Designing a Minibinder against a Bradyrhizobium Alpha/Beta Hydrolase

An exposed strand edge poses a double chemical problem: its backbone needs hydrogen-bonding partners, while the nonpolar side chains around it need cover from water. The site on this alpha/beta hydrolase from an unclassified Bradyrhizobium presented such an edge, flanked by helices and loops. All structures and effects described here were computed, with designs judged at the predicted interface, and none was measured.

Target sequence: MLSLELCGRHPDLASGLIMIDSIVLPPSHLREAPAIRQLVEGISGPNYLATSRANAWEIGCDYDDPARRKAIFDAYIRPPCEATPQYVAVSAFVNALSHDPEPAAATCRLPMAYISADVPMVNMARDLDRLQQLCPQLVVAKTMLAGHFNTIEVADQVNAMIERFLAVGMRPRAP

Starting binder, 71 residues: MAIRSEDGQVAFPKEEIGENVLRYAPHLPDGTVSAIVIIVLKSGIAVIFDPFAEDPEKLLEELEEFIRRHS

Predicted structure:
């Protein structure tokens, strides 16, 4: 969502935007879902670290090997989650769920890509459909058999998608 | 079994961009995994940042200044 605001305010500086499984539009089901309310309450209270670890574990996937999933989590996912100060995480979550980026999205015409996880834990297919309605130029890609941390889980897939978009997706939209 | 993260944020391989990739995530340690956004500048520089922030307006202002400085 900040990416859309920046590109809307400064279209003279940017030539393209790539978003990788980030919250772009606050999904209505996330704001209304008991699980999201429980997550916000948990990260706001004394169980912050345990709640943050459990959420990070749930949104990351390795479809073929539990030991590899744990190795990735322990090496690359858990340390930065635990290093994040509680007040930063709470403020970032609340802001991500409360900001309305639709005015900025409706005016942004830069070349755009969204690379989603295989399991849509962050943005649902409906939310990406809405983003594409607001930004008709949007190119949607999905990594195969990877969770939210697809930049780590399947870095080769993500890098190939970025490379392809930079090569052929950055062209101006034809009238 | 192979993990292909060189710095925990490998959404944009350094080998292909060289020095045209800048990171702006001052609240995250190197190797942090989070949501990633890439803004491609008209200069050809790619700016990688994490849009989650304690103070989104402050992050936006700092990112604007960072981009203008490196444009």
């Amino acid at each position: 969502m900040l990416s859309l605001e920046l590109c809307g305010r400064h279209p003279d500086l940017a030539s393209g935007l790539i978003m990788i499984d980030s919250i772009v539009l606050p999904p209505s089901h996330l704001r209304e879902a008991p699980a999201i309310r429980q997550l916000v309450e948990g990260i706001s209270g004394p169980n912050y670290l345990a709640t943050s670890r459990a959420n990070a574990w749930e949104i990351g996937c390795d479809y073929d090997d539990p030991a590899r999933r744990k190795a990735i989590f322990d090496a690359y996912i858990r340390p930065p989650c635990e290093a994040t100060p509680q007040y930063v995480a709470v403020s970032a979550f609340v802001n991500a769920l409360s900001h309305d980026p639709e005015p900025a999205a409706a005016t942004c015409r830069l070349p755009m890509a969204y690379i989603s996880a295989d399991v849509p834990m962050v943005n649902m297919a409906r939310d990406l459909d809405r983003l594409q309605q607001l930004c008709p130029q949007l190119v949607v890609a999905k990594t195969m058999l990877a969770g939210h941390f697809n930049t780590i889980e399947v870095a080769d897939q993500v890098n190939a998608m970025i490379e392809r978009f930079l090569a052929v997706g950055m062209r101006p939209r034809a009238p | 079994m192979a993990i292909r993260s060189e710095d925990g944020q490998v959404a944009f391989p350094k080998e292909e961009i060289g020095e045209n990739v800048l990171r702006y995530a001052p609240h995250l340690p190197d190797g942090t995994v989070s949501a990633i956004v890439i803004i491609v500048l008209k200069s050809g520089i790619a700016v990688i940042f994490d849009p989650f922030a304690e103070d989104p307006e402050k992050l936006l202002e700092e990112l604007e200044e960072f981009i203008r400085r490196h444009s």

The binder's third strand paired with target residues Ser15 to Ile20, and its second helix lay against target Leu2, Leu6, Arg9 and His10. Each variant was made from the best design so far, called the baseline, and compared with it. Mutations always refer to the binder.

1. The first variant was Phe52→Leu/Ala53→Ile/Leu60→Ala. In a loop, Phe52 had rested on target Ala92 and Ala96 and Ala53 had grazed Ala92 and Asn95; in the second helix, Leu60 had covered target Leu6 and Arg9. The combination was predicted to be harmful and was dropped. The binder shifted, and all three new side chains made only glancing contact. Reduced cover of the target's helices may have contributed.

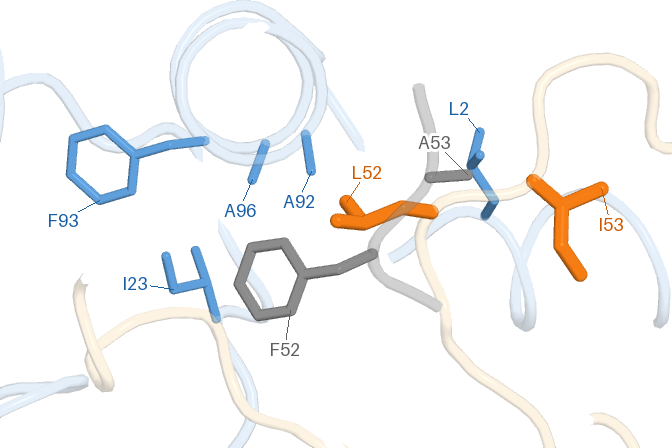
Phe52→Leu and Ala53→Ile near target Leu2, Ala92 and Ala96, with old side chains gray, new ones orange and target residues blue. The close-ups each come from a single predicted structure, whose polar contacts are dashed; the discussion ignores those that don't recur across predictions.

2. Glu54→Asp shortened a loop residue that had contacted target Tyr87 and Ser91 and made backbone hydrogen bonds to Ser91 and Asn95. This was predicted to be helpful and became the baseline. Asp54 merely brushed target Val88, so its contacts did not explain the gain; the accompanying shift in pose may have mattered more.

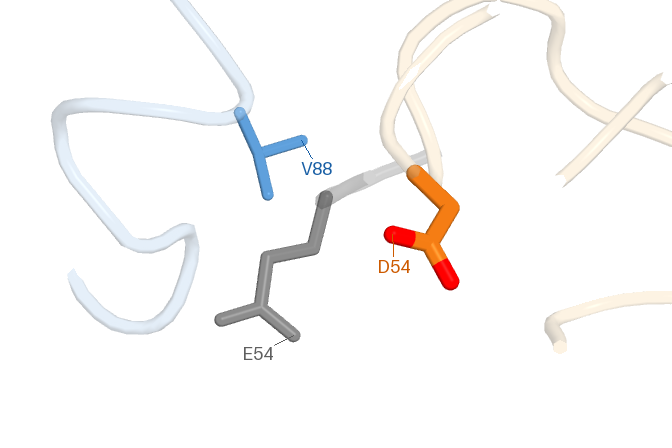
Glu54→Asp beside target Val88, with the old binder laid onto the new pose.

3. In Lys14→Val/Lys42→Asn/Leu63→Trp, Lys14 had skimmed target Leu166, Lys42 had gripped the target's Asp12–Ser15 stretch, and helical Leu63 had lain on target Leu6. The set was predicted to be harmless but no better, and the baseline stood. Val14 made no lasting contact, Asn42 hydrogen-bonded to target Asp12 and Ser15, and Trp63 spread over target Leu2, Ser3 and Leu6. The pose moved and binder Ile39 lost its packing, perhaps offsetting the larger ring's contribution.

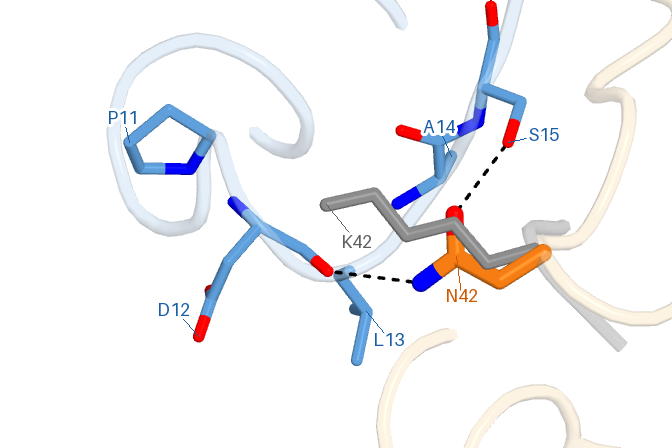
Lys42→Asn along the target segment from Pro11 to Ser15.

4. Arg68→Glu reversed a charge in the second helix that had only just reached target His10. Predicted to be harmful, it was discarded. Glu68 found no steady partner, and binder Ile39 and Phe49 lost touch with target Cys7 and Leu6, respectively. So faint an original contact hardly accounted for the result.

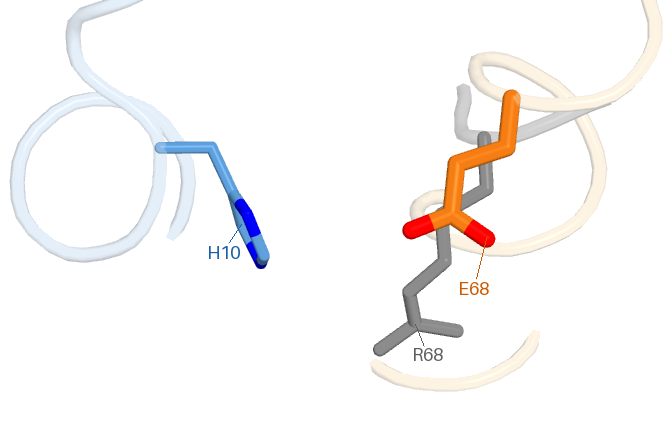
Arg68→Glu near target His10.

5. Pro26→Lys/Leu28→Tyr/Leu60→Arg replaced two residues without steady contacts, in the first helix and the following loop, and a leucine then lying on target Leu2 and Leu6. The predicted effect was helpful, and all three were carried forward. Lys26 reached target Tyr76, and Tyr28 grazed Pro80. Arg60 lay against target Leu2 and formed a salt bridge with Glu5, despite the like charge of Arg9 nearby. Long basic side chains offer both nonpolar surface and a charged tip, which plausibly suited these sites.

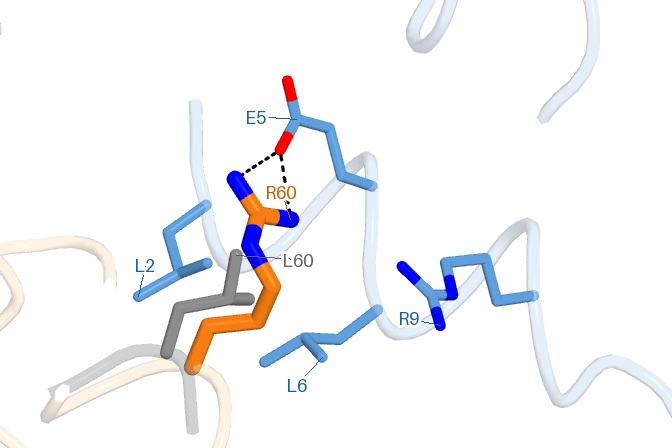
Leu60→Arg among target Leu2, Glu5, Leu6 and Arg9.

6. Next came Arg60→Asp/Glu64→Gln/Ser71→Met. Arg60 had paired with target Glu5, helical Glu64 had formed a salt bridge with target Arg9 and a hydrogen bond with His10, and terminal Ser71 had touched target Leu13. This variant was predicted to be very harmful and was rejected. No reliable pose emerged, so its contacts could not be read. Removing the charges behind both salt bridges was a possible cause.

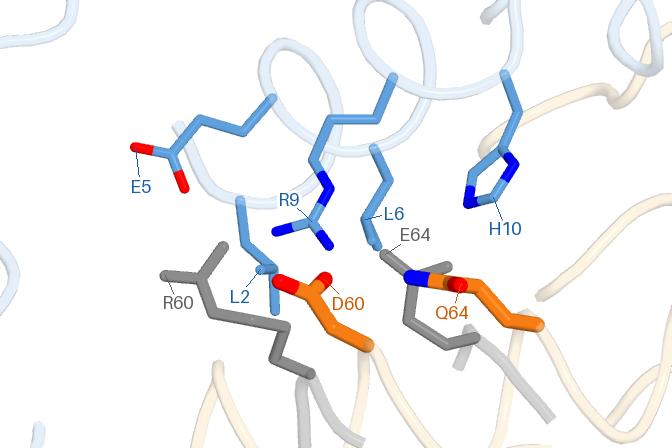
Arg60→Asp and Glu64→Gln near target Glu5, Arg9 and His10, with the variant laid onto the earlier pose.

7. Pro51→Leu altered a loop residue with no steady target contact. The mutation was predicted to be severely harmful and was not kept. The complex could not be modelled with confidence. Because proline restricts the backbone, it may have been shaping the loop that carried the neighboring contact residues.

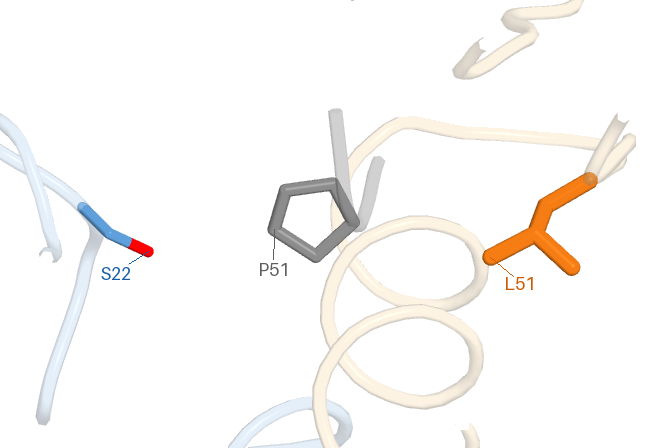
Pro51→Leu near target Ser22, with the variant laid onto the earlier pose.

8. Leu22→Ile/Lys26→Glu/Glu64→Arg changed first-helix residues touching target Ala155 and Tyr76, along with the partner of target Arg9 and His10. Together they were predicted to be strongly harmful, leaving the baseline in place. Ile22 and Glu26 kept those contacts, and Arg64 still bonded to target His10, but it now set a positive charge beside Arg9. Repulsion in place of a salt bridge was a likely contributor.

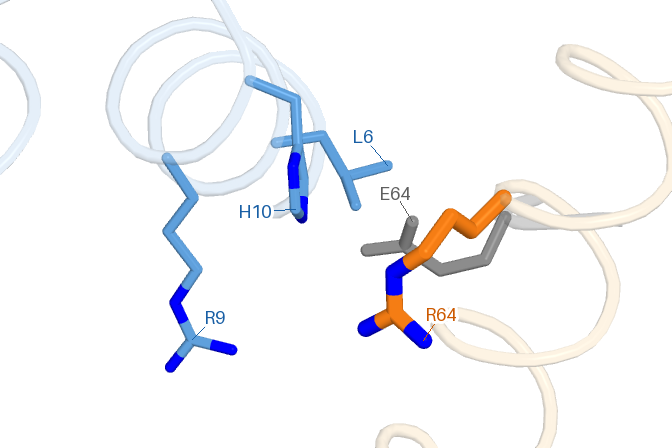
Glu64→Arg beside target Leu6, Arg9 and His10.

9. Leu63→Gln put an amide where the second helix had met target Leu2 and Leu6. This single change was predicted to be very harmful and was abandoned. Gln63 scarcely reached target Leu6. Since tryptophan had been tolerated here in variant 3, the position probably required nonpolar surface more than a precise shape.

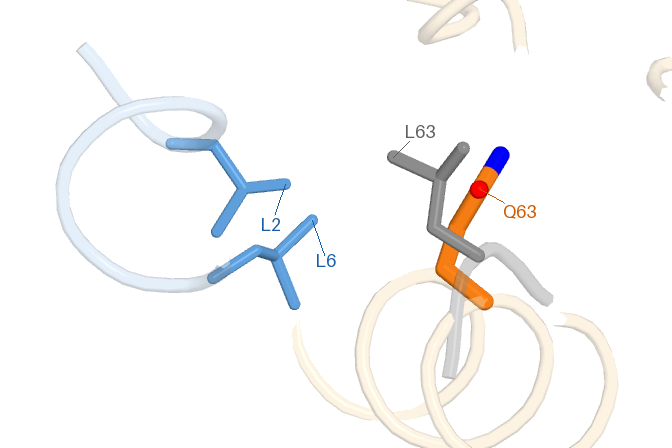
Leu63→Gln facing target Leu2 and Leu6.

10. In Thr32→Leu/Val40→Ile, loop residue Thr32 had contacted target Ser52 and Asn55, while Val40 in the pairing strand had sat on target Gly16 and Met170. The pair was predicted to be helpful and entered the baseline. Leu32 lay lightly against target Pro80, Cys81 and Thr84. Ile40 preserved the strand's hydrogen bonds and also reached target Leu166. Its extra carbon may have filled nonpolar space, although neither mutation was tested alone.

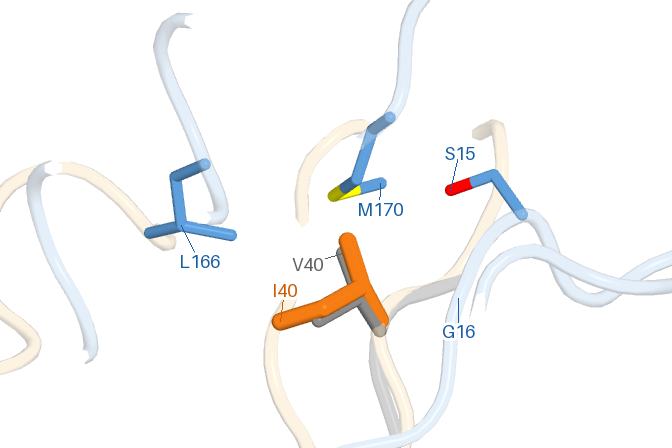
Val40→Ile among target Ser15, Gly16, Leu166 and Met170.

11. Ile17→Phe/Ile39→Tyr/Ile67→Met replaced three isoleucines: the first-helix contact with target Ile162 and Leu166, the strand contact with Leu6 and Cys7, and the second-helix contact with Leu13. The predicted result was very harmful, and the variant was set aside. Phe17 lost target Ile162, whereas Met67 stayed on Leu13. Tyr39 touched more residues and hydrogen-bonded to the target backbone at Ser3 and Cys7, but binder Val37 lost target Met19. The aromatic rings may have been too bulky for close packing.

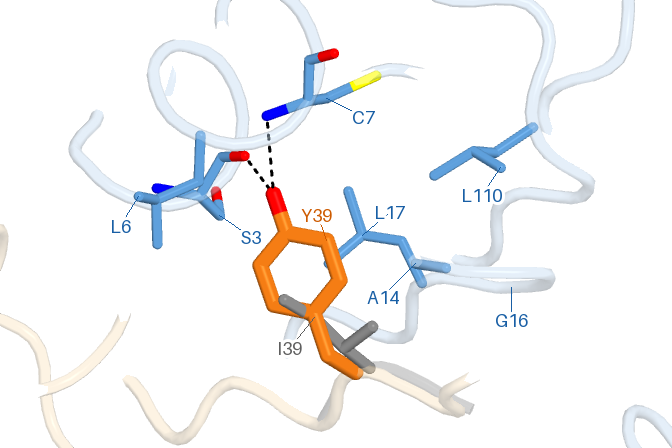
Ile39→Tyr surrounded by target Ser3, Leu6, Cys7, Ala14 and Leu17.

12. Asp30→Asn/Phe52→Asp/Ile67→Met combined a loop residue lacking steady contact, the ring on target Ala92, Phe93 and Ala96, and the isoleucine on target Leu13. These mutations were predicted to be helpful and were adopted. Asn30 brushed target Pro80 and Thr84, and Asp52 only grazed Ala92 and Ala96. Met67 moved onto target Leu6 while binder Leu41 took up Leu13, possibly improving the fit. The ring at 52 thus appeared dispensable, and Met67 alone was unlikely to explain variant 11.

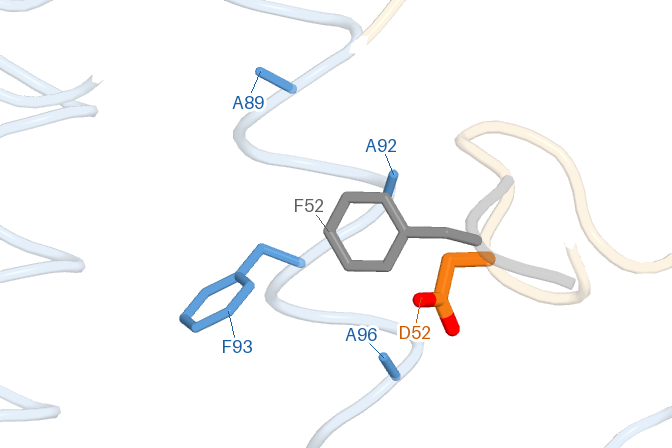
Phe52→Asp opposite target Ala89, Ala92, Phe93 and Ala96.

13. In Ile17→Val/Gly18→Val/Val33→Leu, Ile17 had covered target Ile162 and Leu166, its neighbor Gly18 had skimmed target Asn159, and loop residue Val33 had had no steady partner. The changes were predicted to be harmless, with no clear gain, and were not retained. Val17 kept both contacts, Val18 met target Asn159 and Glu163, and Leu33 reached target Phe93 and made a backbone hydrogen bond to His148. Additional contact evidently did not guarantee improvement.

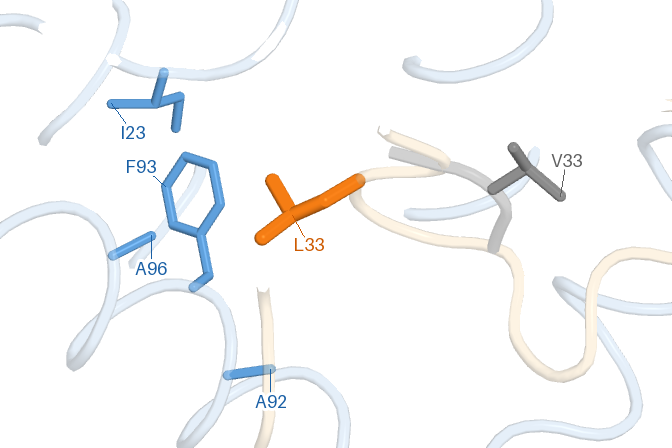
Val33→Leu near target Ile23, Phe93 and Ala96, with the old binder laid onto the new pose.

14. Lys14→Val/Val33→Leu/Ser34→Pro involved a light contact with target Leu166, the unengaged Val33, and a backbone hydrogen bond to target His148. This variant, too, was predicted to be harmless, and the baseline remained. Val14 and Leu33 settled on target Leu166 and Phe93, and Pro34 kept the bond while adding target Phe149. Binder Leu22 lost target Ala155, which may have cancelled any benefit.

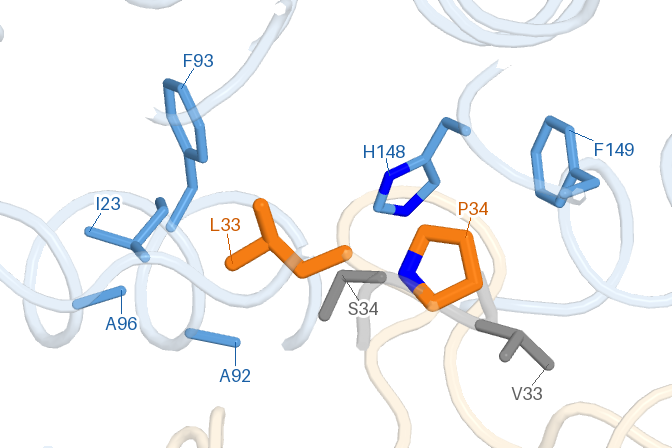
Val33→Leu and Ser34→Pro near target Phe93, His148 and Phe149, with the old binder laid onto the new pose.

15. Leu41→Lys introduced a charge in the pairing strand, where leucine had packed against target Leu13. It was predicted to be harmful and was rejected. Lys41 made a backbone hydrogen bond to target Ser15 but gave up Leu13, and binder Ile39 lost target Leu6. A charged side chain probably suited this nonpolar patch poorly.

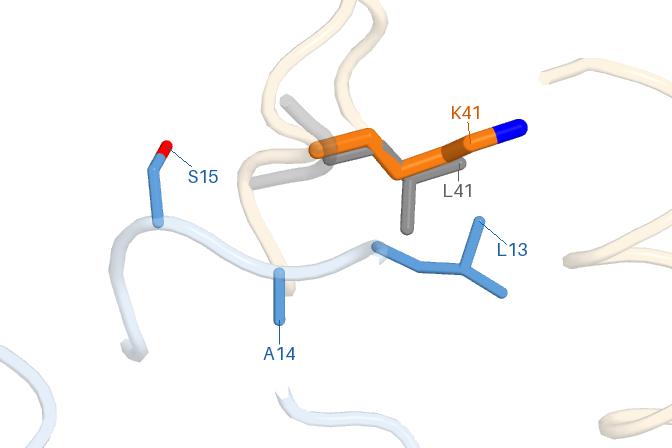
Leu41→Lys beside target Leu13, Ala14 and Ser15.

16. In Ala25→Val/Tyr28→Phe/Ala53→Pro, helical Ala25 had sat on target Ile152, Tyr28 had grazed target Pro80, and Ala53 had made a backbone hydrogen bond to target Asn95. The combination was predicted to be highly harmful and was dropped. Val25 added target Thr151, but binder Leu22 and Lys26 both lost Ile152. Phe28 had no steady contact, and Pro53 no longer bonded to target Asn95. Crowding at 25 or a stiffened loop could have been responsible.

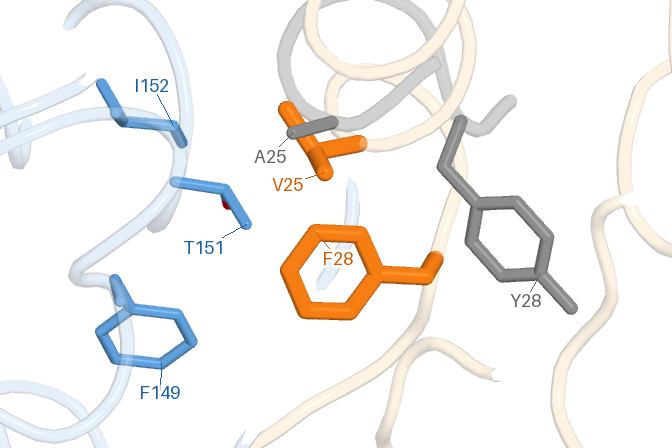
Ala25→Val and Tyr28→Phe, with target Phe149, Thr151 and Ile152.

The best design was variant 12, which had a confidently modelled interface and was predicted to be far better than the start. It carried Pro26→Lys/Leu28→Tyr/Asp30→Asn/Thr32→Leu/Val40→Ile/Phe52→Asp/Glu54→Asp/Leu60→Arg/Ile67→Met.

Final sequence: MAIRSEDGQVAFPKEEIGENVLRYAKHYPNGLVSAIVIIILKSGIAVIFDPDADDPEKLREELEEFMRRHS

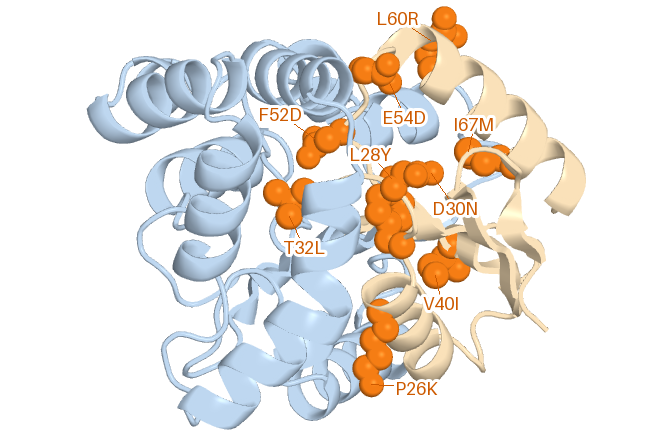
The final complex, with the target pale blue, the binder pale orange and side chains differing from the start shown as orange spheres.

The predictions favored a binder strand that paired through Ile36, Ile38 and Ile40 with the target's Ser15–Ile20 edge, with aliphatic side chains at 39 and 41 covering target Leu6, Cys7 and Leu13. In the second helix, they favored a nonpolar residue at 63 against target Leu6, an acid at 64 facing Arg9 and His10, and arginine at 60 and 68. The first helix fitted with aliphatic residues at 17 and 22 and alanine at 25, against target Ile162, Ala155 and Ile152. In the loop, Pro51 and Asp54 were preferred.

The clearest changes to avoid, each predicted to be harmful on its own, were glutamine at 63, leucine at 51, lysine at 41 and glutamate at 68. Loss of the acid at 64, aromatic rings at 17 and 39, and added bulk at 25 or 53 were also suspect, although these were tested only in combinations.